The target is the long-chain acyl-CoA thioesterase FadM from Gammaproteobacteria.

Target sequence: MFQITLSVRDYECDMQGIVNNAVYLNYFEHARHEYLHSIGLDFKALLLQNIVLVATRVEVDYKRSLKSGDIFSVTVNIEKSSPIRYVFEQTIMIEDKVMANAKTYVVSLNEHGKPTRFPILEKIS

Starting minibinder sequence: SNNGLTRAERLQALIRVLRRRADAWLRNFREYAGEQLARAAAGEEPEGEEEAEDSFTPDELRRILDALPRQFDEFFERQAQ

This is the structural model for those sequences.
Amino acid sequence: MFQITLSVRDYECDMQGIVNNAVYLNYFEHARHEYLHSIGLDFKALLLQNIVLVATRVEVDYKRSLKSGDIFSVTVNIEKSSPIRYVFEQTIMIEDKVMANAKTYVVSLNEHGKPTRFPILEKIS
Amino acid sequence: SNNGLTRAERLQALIRVLRRRADAWLRNFREYAGEQLARAAAGEEPEGEEEAEDSFTPDELRRILDALPRQFDEFFERQAQ
Repeated sequence: MFQITLSVRDYECDMQGIVNNAVYLNYFEHARHEYLHSIGLDFKALLLQNIVLVATRVEVDYKRSLKSGDIFSVTVNIEKSSPIRYVFEQTIMIEDKVMANAKTYVVSLNEHGKPTRFPILEKIS
Repeated sequence: SNNGLTRAERLQALIRVLRRRADAWLRNFREYAGEQLARAAAGEEPEGEEEAEDSFTPDELRRILDALPRQFDEFFERQAQ
């Protein structure tokens, strides 16, 4: 399973040293970008192939707060929900503790701005 | 290294090509989305039985219309740095 390791930055925390919930979206997004880059599907590569991926919905479950100085992992798993819809399932963890879960719903677009099948992601699942 | 263009000039040329493609995508998507939202407002279903599973819902279309320009702007702002 693909994952990355990040650490909480002071700028990401409130006055109590607790990470703001909106910041979790940035952690999830960063991990998705790293995953896509690792398989040659980063934004630039896709745009040059006339494909754009767009996130349309994000669902987040906040289980435990991240704090200033925490070092955590973010997992990335992708599933196909239809020919044009994919769901990234991600978990933020410190050791064995789940800090947050997310599902990010993504669609693929072709050069005409229409739904398109995304060949490499069609081999997933 | 360069036979007529510096590395910086090649990068700027690539960025211009990418911006042009992004603008065309946004224009095309707005036209497509407008048609699909009009169909939904008229009570019509997406075209084709198989395309019903492969088409965007009205909510998805509205979210993409909002998100796509920001996504492009954020990407190209990073390239200017």

All structures and binding outcomes here are computed predictions, and none has been checked by experiment.

## Step 1: Positions 21 and 72

The binder's Arg21, in helix 1, hydrogen-bonds to the backbone of target Leu48, and its Phe72, in helix 3, rests on target Phe43 and Val52. Does p.Arg21Glu/p.Phe72Tyr improve binding?

No, predicted binding is worse, so the starting design remains the running best. The variant cannot be placed reliably on the target. Either the reversed charge or a hydroxyl among hydrophobic groups could be responsible.

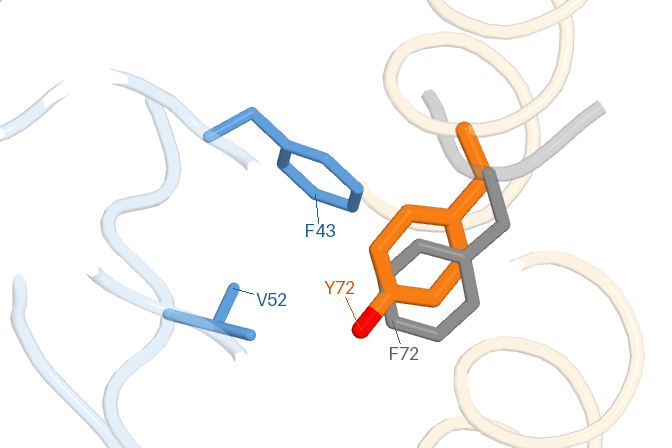
The p.Phe72Tyr change beside target Phe43 and Val52, with the old side chain gray, the new one orange and target residues blue. Here and below, any dashes link polar atoms that lie close in one sampled model; the description keeps to bonds found in a majority of the models.

## Step 2: Positions 54 and 60

Binder Asp54, in helix 2, lies against target Pro83 and Ile84, while binder Glu60, in helix 3, forms a salt bridge with target Arg85. Would p.Asp54Glu/p.Glu60Pro make binding worse or better?

Far worse, by prediction, and no dependable pose emerges. Proline cannot form the salt bridge and may distort the helix, though the two changes are not separated.

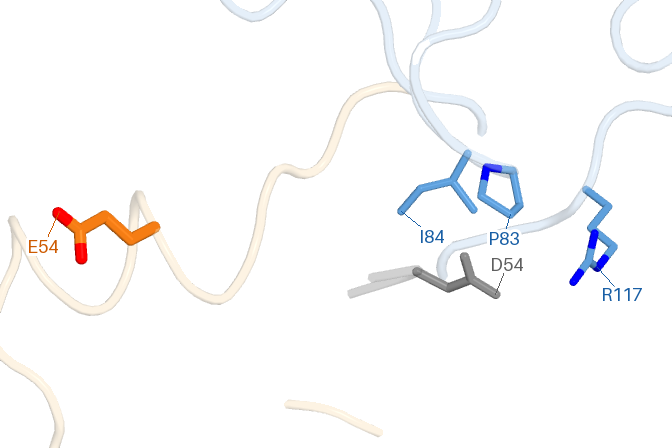
The p.Asp54Glu change laid onto the earlier pose, near target Pro83, Ile84 and Arg117.

## Step 3: Positions 64 and 75

In the binder's helix 3, Ile64 touches target Val54 and Phe75 touches target Phe43. Would the binder hold more or less tightly after p.Ile64Phe/p.Phe75Val?

Neither: predicted binding is similar, and the pair is not kept. Phe64 adds target Thr56, Val75 still reaches Phe43, and binder Gln79 meets target Lys44. Both sites may tolerate hydrophobic side chains of different sizes.

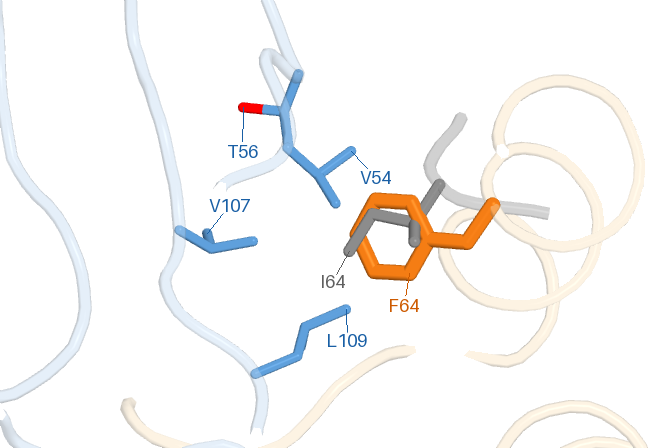
The p.Ile64Phe change with target Val54, Thr56, Val107 and Leu109.

## Step 4: Position 64

Should we worry that p.Ile64Tyr, replacing the binder's isoleucine against target Val54, might wreck binding?

No, it is predicted to leave binding about the same, and Ile64 stays. Like phenylalanine, tyrosine touches target Val54 and Thr56, suggesting that a ring fits here but offers no clear advantage.

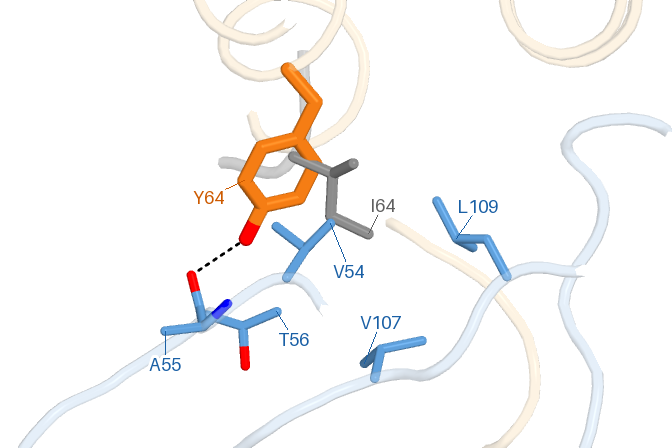
The p.Ile64Tyr change with target Val54, Ala55, Thr56, Val107 and Leu109.

## Step 5: Position 29

Binder Phe29, in helix 1, sits against target Leu109 and Gly113. Is the p.Phe29Pro variant worse at binding than the running best?

Yes, it is predicted to be far worse and is dropped. There is no trustworthy pose to inspect, but proline removes both the ring and a backbone hydrogen-bond donor, probably harming packing and helix alike.

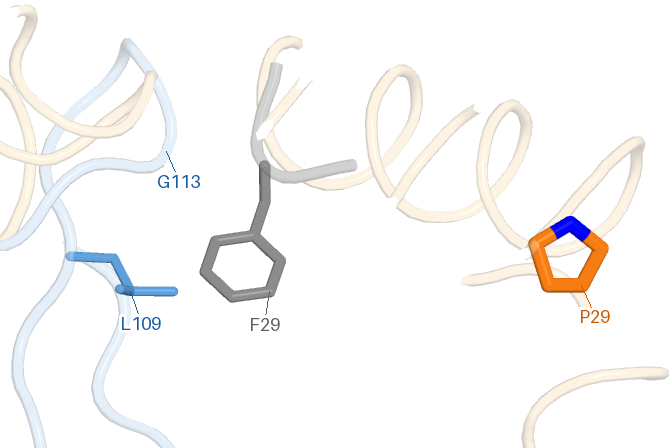
The p.Phe29Pro change laid onto the earlier pose, beside target Leu109 and Gly113.

## Step 6: Positions 54 and 56

Binder Asp54 touches target Pro83 and Ile84. In the binder's adjoining loop, Phe56 nestles among target Ile84, Val107, Leu109 and Pro115. Does p.Asp54Leu/p.Phe56Leu improve binding?

Yes, predicted binding goes up, and this becomes the running best. Leu54 lies against target Arg117, and Leu56 keeps the ring's partners except Leu109. Binder Glu53 gains contact with target Pro83 and a salt bridge to Arg117. The segment may sit more comfortably, though neither leucine can be credited alone.

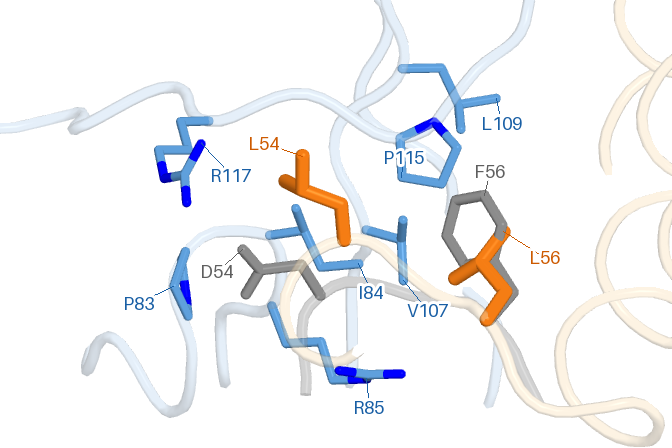
The p.Asp54Leu/p.Phe56Leu changes with target Pro83, Ile84, Arg85, Val107, Leu109, Pro115 and Arg117.

## Step 7: Position 57

Thr57, in the binder's loop, only grazes target Arg85. Suppose we make p.Thr57Ile: is binding worse or better?

Far worse in the prediction, so Thr57 stays. No reliable pose results, and so faint a contact hardly explains the loss. Threonine's hydroxyl may cap the start of helix 3, which isoleucine cannot do.

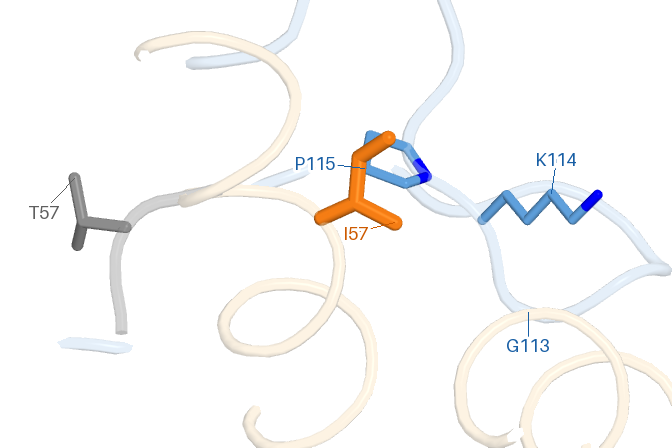
The p.Thr57Ile change laid onto the earlier pose, with target Gly113, Lys114 and Pro115.

## Step 8: Positions 18 and 56

Binder Leu18, in helix 1, contacts target Lys44, Leu47 and Leu48, and binder Leu56 contacts target Ile84, Val107 and Pro115. Would binding be better or worse after p.Leu18Phe/p.Leu56Val?

Worse, as modelled, so both leucines remain. Phe18 loses Leu47, Val56 retains only Pro115, and binder Glu53 loses its salt bridge. Valine may be too short for this hydrophobic patch, although Phe18 could share the blame.

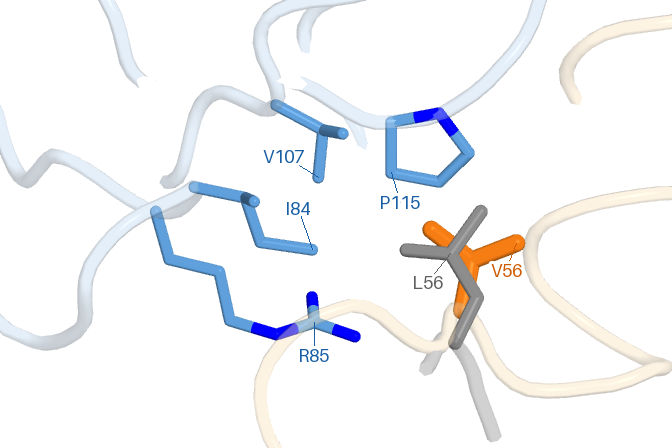
The p.Leu56Val change with target Ile84, Arg85, Val107 and Pro115.

## Step 9: Positions 54 and 72

Binder Leu54 leans on target Arg117, and binder Phe72 on target Phe43 and Val52. Is there reason to fear p.Leu54Ala/p.Phe72Tyr?

Yes, binding is predicted to worsen sharply, and the pair is dropped. Ala54 merely brushes target Ile84 and Pro115, while Tyr72 scarcely reaches Val52. Both variants carrying Tyr72 fare poorly, hinting that its hydroxyl is unwelcome, but neither isolates it.

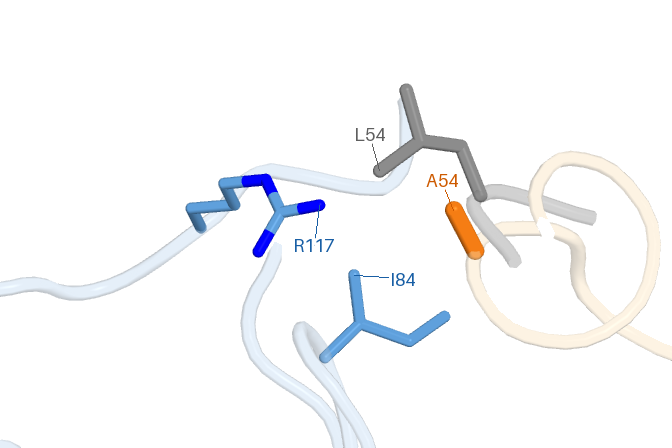
The p.Leu54Ala change with target Ile84 and Arg117.

## Step 10: Position 60

Binder Glu60 pairs with the positive charge of target Arg85. Does the p.Glu60Arg variant bind less well than the running best?

Yes, its computed binding is worse, and Glu60 stays. Arg60 puts a like charge near Arg85, and binder Ser55 loses its backbone hydrogen bond to that residue. Trading attraction for repulsion is the likely cause.

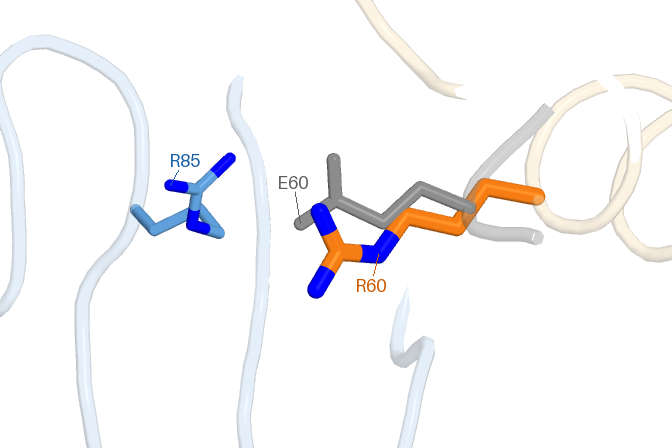
The p.Glu60Arg change beside target Arg85.

## Step 11: Position 71

Binder Gln71, in helix 3, hydrogen-bonds to the backbone of target Leu53 and touches target Val54. Does p.Gln71Val strengthen binding?

No, predicted binding stays about level, and Gln71 is retained. Val71 meets target Phe43 instead, while binder Leu68 loses Val54. New hydrophobic contact may offset what is given up.

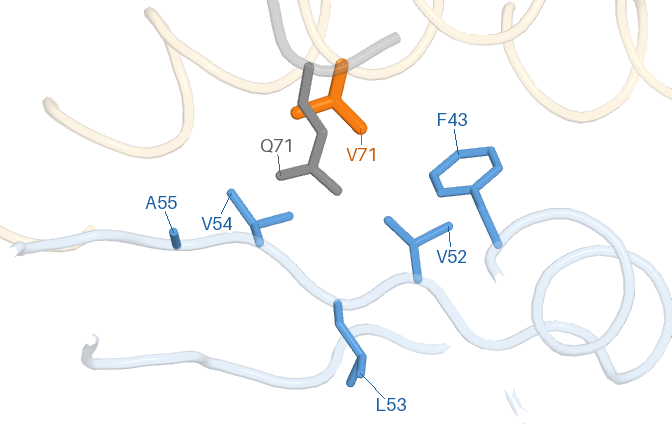
The p.Gln71Val change with target Phe43, Val52, Leu53, Val54 and Ala55.

## Step 12: Position 25

Binder Trp25, in helix 1, spreads across target Leu47, Asn50, Ile51, Val52, Asn110 and Glu111, and hydrogen-bonds to the Asn110 backbone. Would p.Trp25Arg make binding worse or better?

Better, by prediction, and Arg25 joins the running best. It gives up Leu47 and Ile51 but keeps the other partners and the hydrogen bond. A flexible, positive side chain may suit this partly polar patch beside Glu111, although no salt bridge appears.

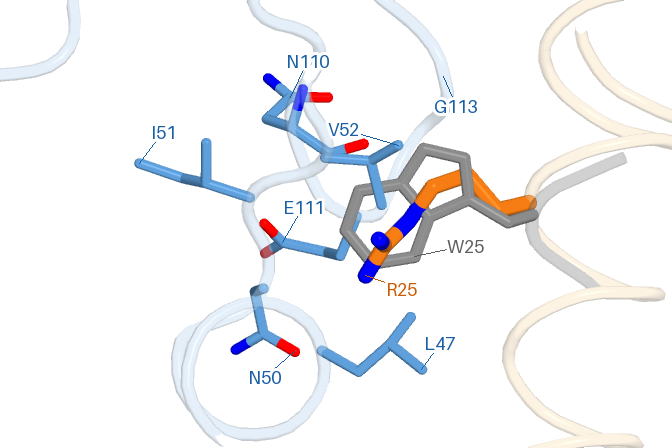
The p.Trp25Arg change with target Leu47, Asn50, Ile51, Val52, Asn110, Glu111 and Gly113.

## Step 13: Position 57

The binder's loop residue Thr57 makes only glancing contact with target Arg85. Would the binder do better or worse after p.Thr57Tyr?

Worse, the prediction says, so threonine remains. Tyr57 does settle against Arg85, but like isoleucine it may lack what the loop needs: a small polar side chain able to cap the next helix.

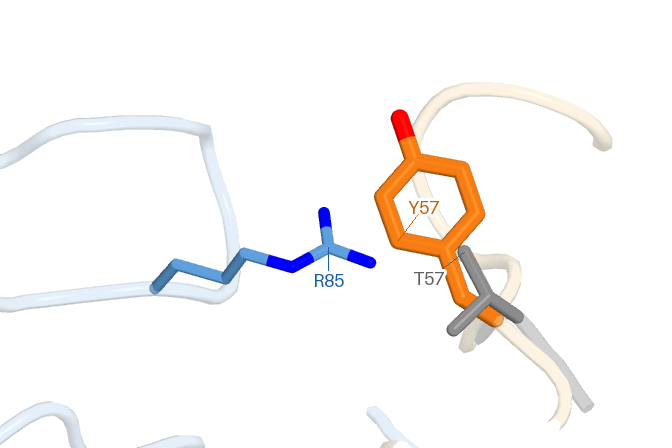
The p.Thr57Tyr change beside target Arg85.

## Step 14: Position 25

Binder Arg25 touches target Asn50, Val52, Asn110 and Glu111, with a hydrogen bond to the Asn110 backbone. Should we worry that p.Arg25Tyr might spoil binding?

Yes, binding is expected to weaken, and Arg25 stays. Yet tyrosine adds target Leu47, Leu109 and Gly113, and bonds instead to the backbones of target Asn50 and Ile51. The broader contact does not explain the result; arginine's charge may be what both aromatic residues lack.

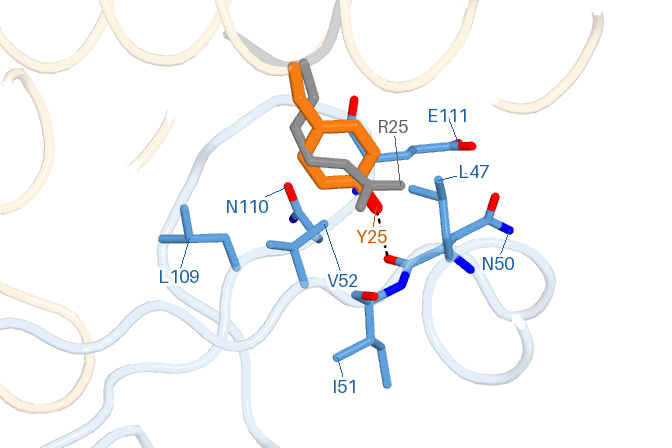
The p.Arg25Tyr change with target Leu47, Asn50, Ile51, Val52, Leu109, Asn110 and Glu111.

## Step 15: Position 55

Ser55, in the binder's loop, hydrogen-bonds through its backbone to target Arg85. Is the p.Ser55Glu variant a poorer binder than the running best?

Yes, it is predicted to be worse and is set aside. The backbone bond survives, so the contacts offer no explanation. Perhaps another negative charge unsettles this already acidic stretch of the binder.

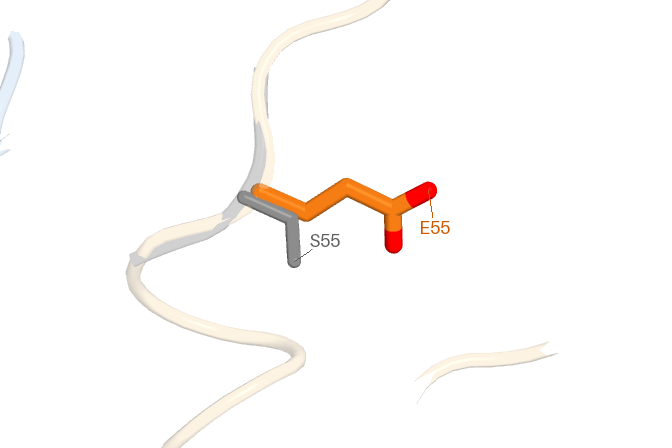
The p.Ser55Glu change, with no target residue close enough to be drawn.

## Step 16: Position 68

Binder Leu68 rests on target Val54 from the middle of helix 3. Does p.Leu68Pro help binding?

No, modelled binding is worse, and Leu68 stays. Pro68 has no lasting target contact, and the pose shifts, bringing binder Leu26 and Phe29 onto Val54 while binder Leu56 leaves target Val107. Proline probably bends or loosens the helix.

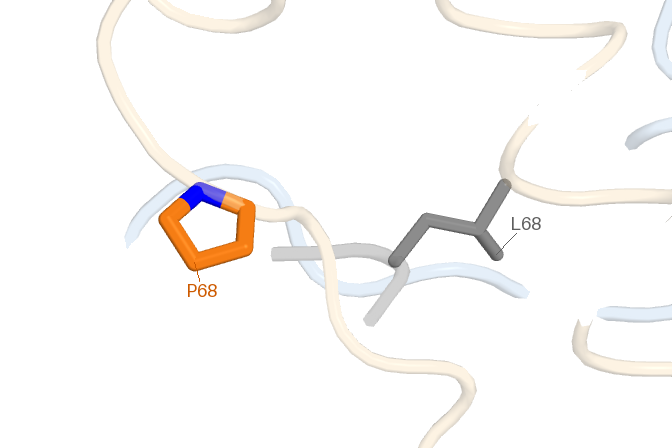
The p.Leu68Pro change, with the old binder laid onto the new pose and no target residue near enough to draw.

## Step 17: Position 53

Binder Glu53, in helix 2, touches target Pro83 and forms a salt bridge with target Arg117. Hypothetically, would p.Glu53Leu weaken binding or strengthen it?

Neither, according to the prediction, so Glu53 remains. Leu53 keeps the Pro83 contact without the salt bridge, which suggests that this charge pair is dispensable.

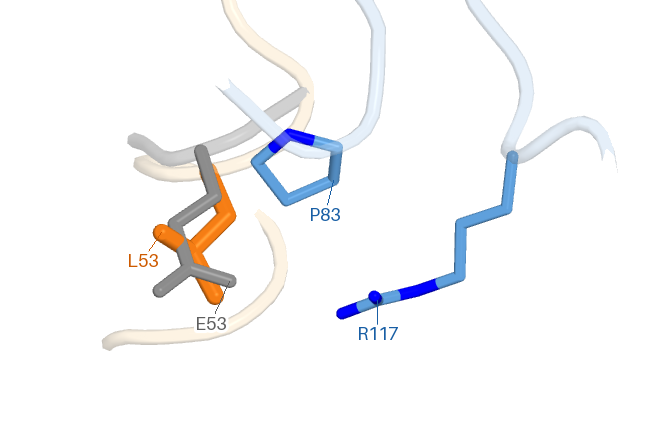
The p.Glu53Leu change with target Pro83 and Arg117.

## Step 18: Positions 21 and 56

Binder Arg21 now only skims target Leu47, Leu48 and Asn50, while binder Leu56 sits among target Ile84, Val107 and Pro115. Would binding rise or fall after p.Arg21Lys/p.Leu56Phe?

It is predicted to fall steeply, and neither change is kept. Lys21 touches Leu47 and hydrogen-bonds to Asn50, and Phe56 regains target Leu109, but binder Leu68 loses target Val54. These contacts hardly explain so large a drop, and either change could be responsible.

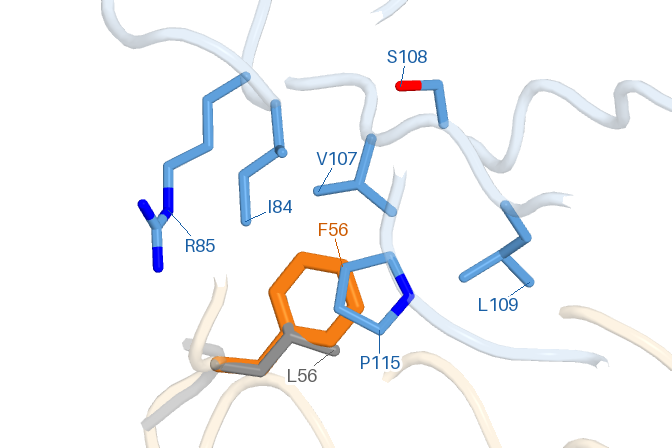
The p.Leu56Phe change with target Ile84, Arg85, Val107, Ser108, Leu109 and Pro115.

## Step 19: Position 21

Should we fear for binding if p.Arg21Ile replaces the binder's arginine, with its faint contacts to target Leu47, Leu48 and Asn50?

No, binding is predicted to improve, and the change is kept. Ile21 settles on Leu47. Elsewhere, binder Leu18 meets target Lys44, binder Phe76 meets target Phe43, and binder Asn28 hydrogen-bonds to the backbone of target Glu111. A compact hydrophobic side chain probably suits the target's leucine better than a charged one.

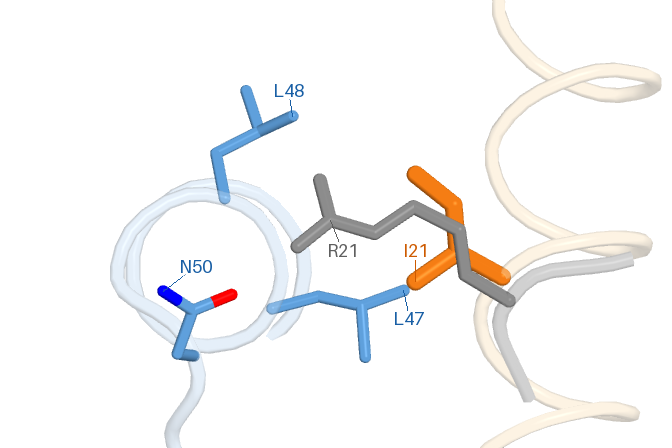
The p.Arg21Ile change with target Leu47, Leu48 and Asn50.

## What does FadM want from a binder?

The best design overall carries p.Arg21Ile/p.Trp25Arg/p.Asp54Leu/p.Phe56Leu. Its interface is modelled with confidence, and it is predicted to bind far better than the start.

Final sequence: SNNGLTRAERLQALIRVLRRIADARLRNFREYAGEQLARAAAGEEPEGEEEAELSLTPDELRRILDALPRQFDEFFERQAQ

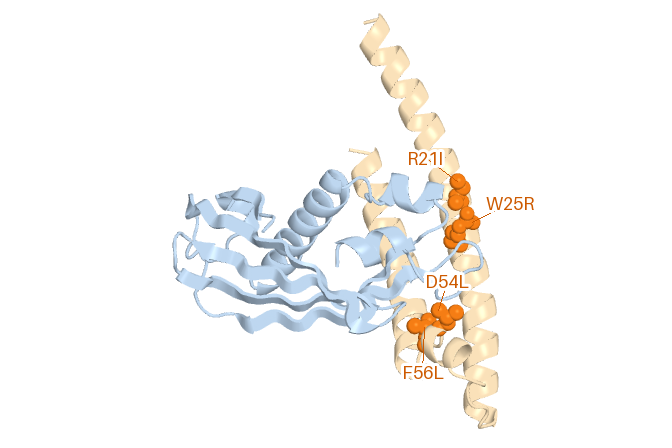
The final complex, with the target pale blue, the binder pale orange and side chains that differ from the start as orange spheres.

Along the binder's helix 1, the predictions favor aliphatic side chains at 18 and 21 against target Leu47, arginine at 25 near target Asn50 and Glu111, and phenylalanine retained at 29 against target Leu109. Further along, they favor leucines at 54 and 56 together, the first on target Arg117 and the second among target Ile84, Val107 and Pro115. Around target Arg85, they favor keeping the binder's small polar Ser55 and Thr57 and its acidic Glu60.

The binder's helix 3 covers target Phe43, Val52 and Val54 with a hydrophobic face that includes Leu68 and Phe72. Binder positions 53, 64, 71 and 75 appear more forgiving. The predictions argue against proline in the contacting helices, positive charge at 60, aromatic rings at 25, larger replacements at 55 and 57 and, less certainly, valine at 56 or tyrosine at 72.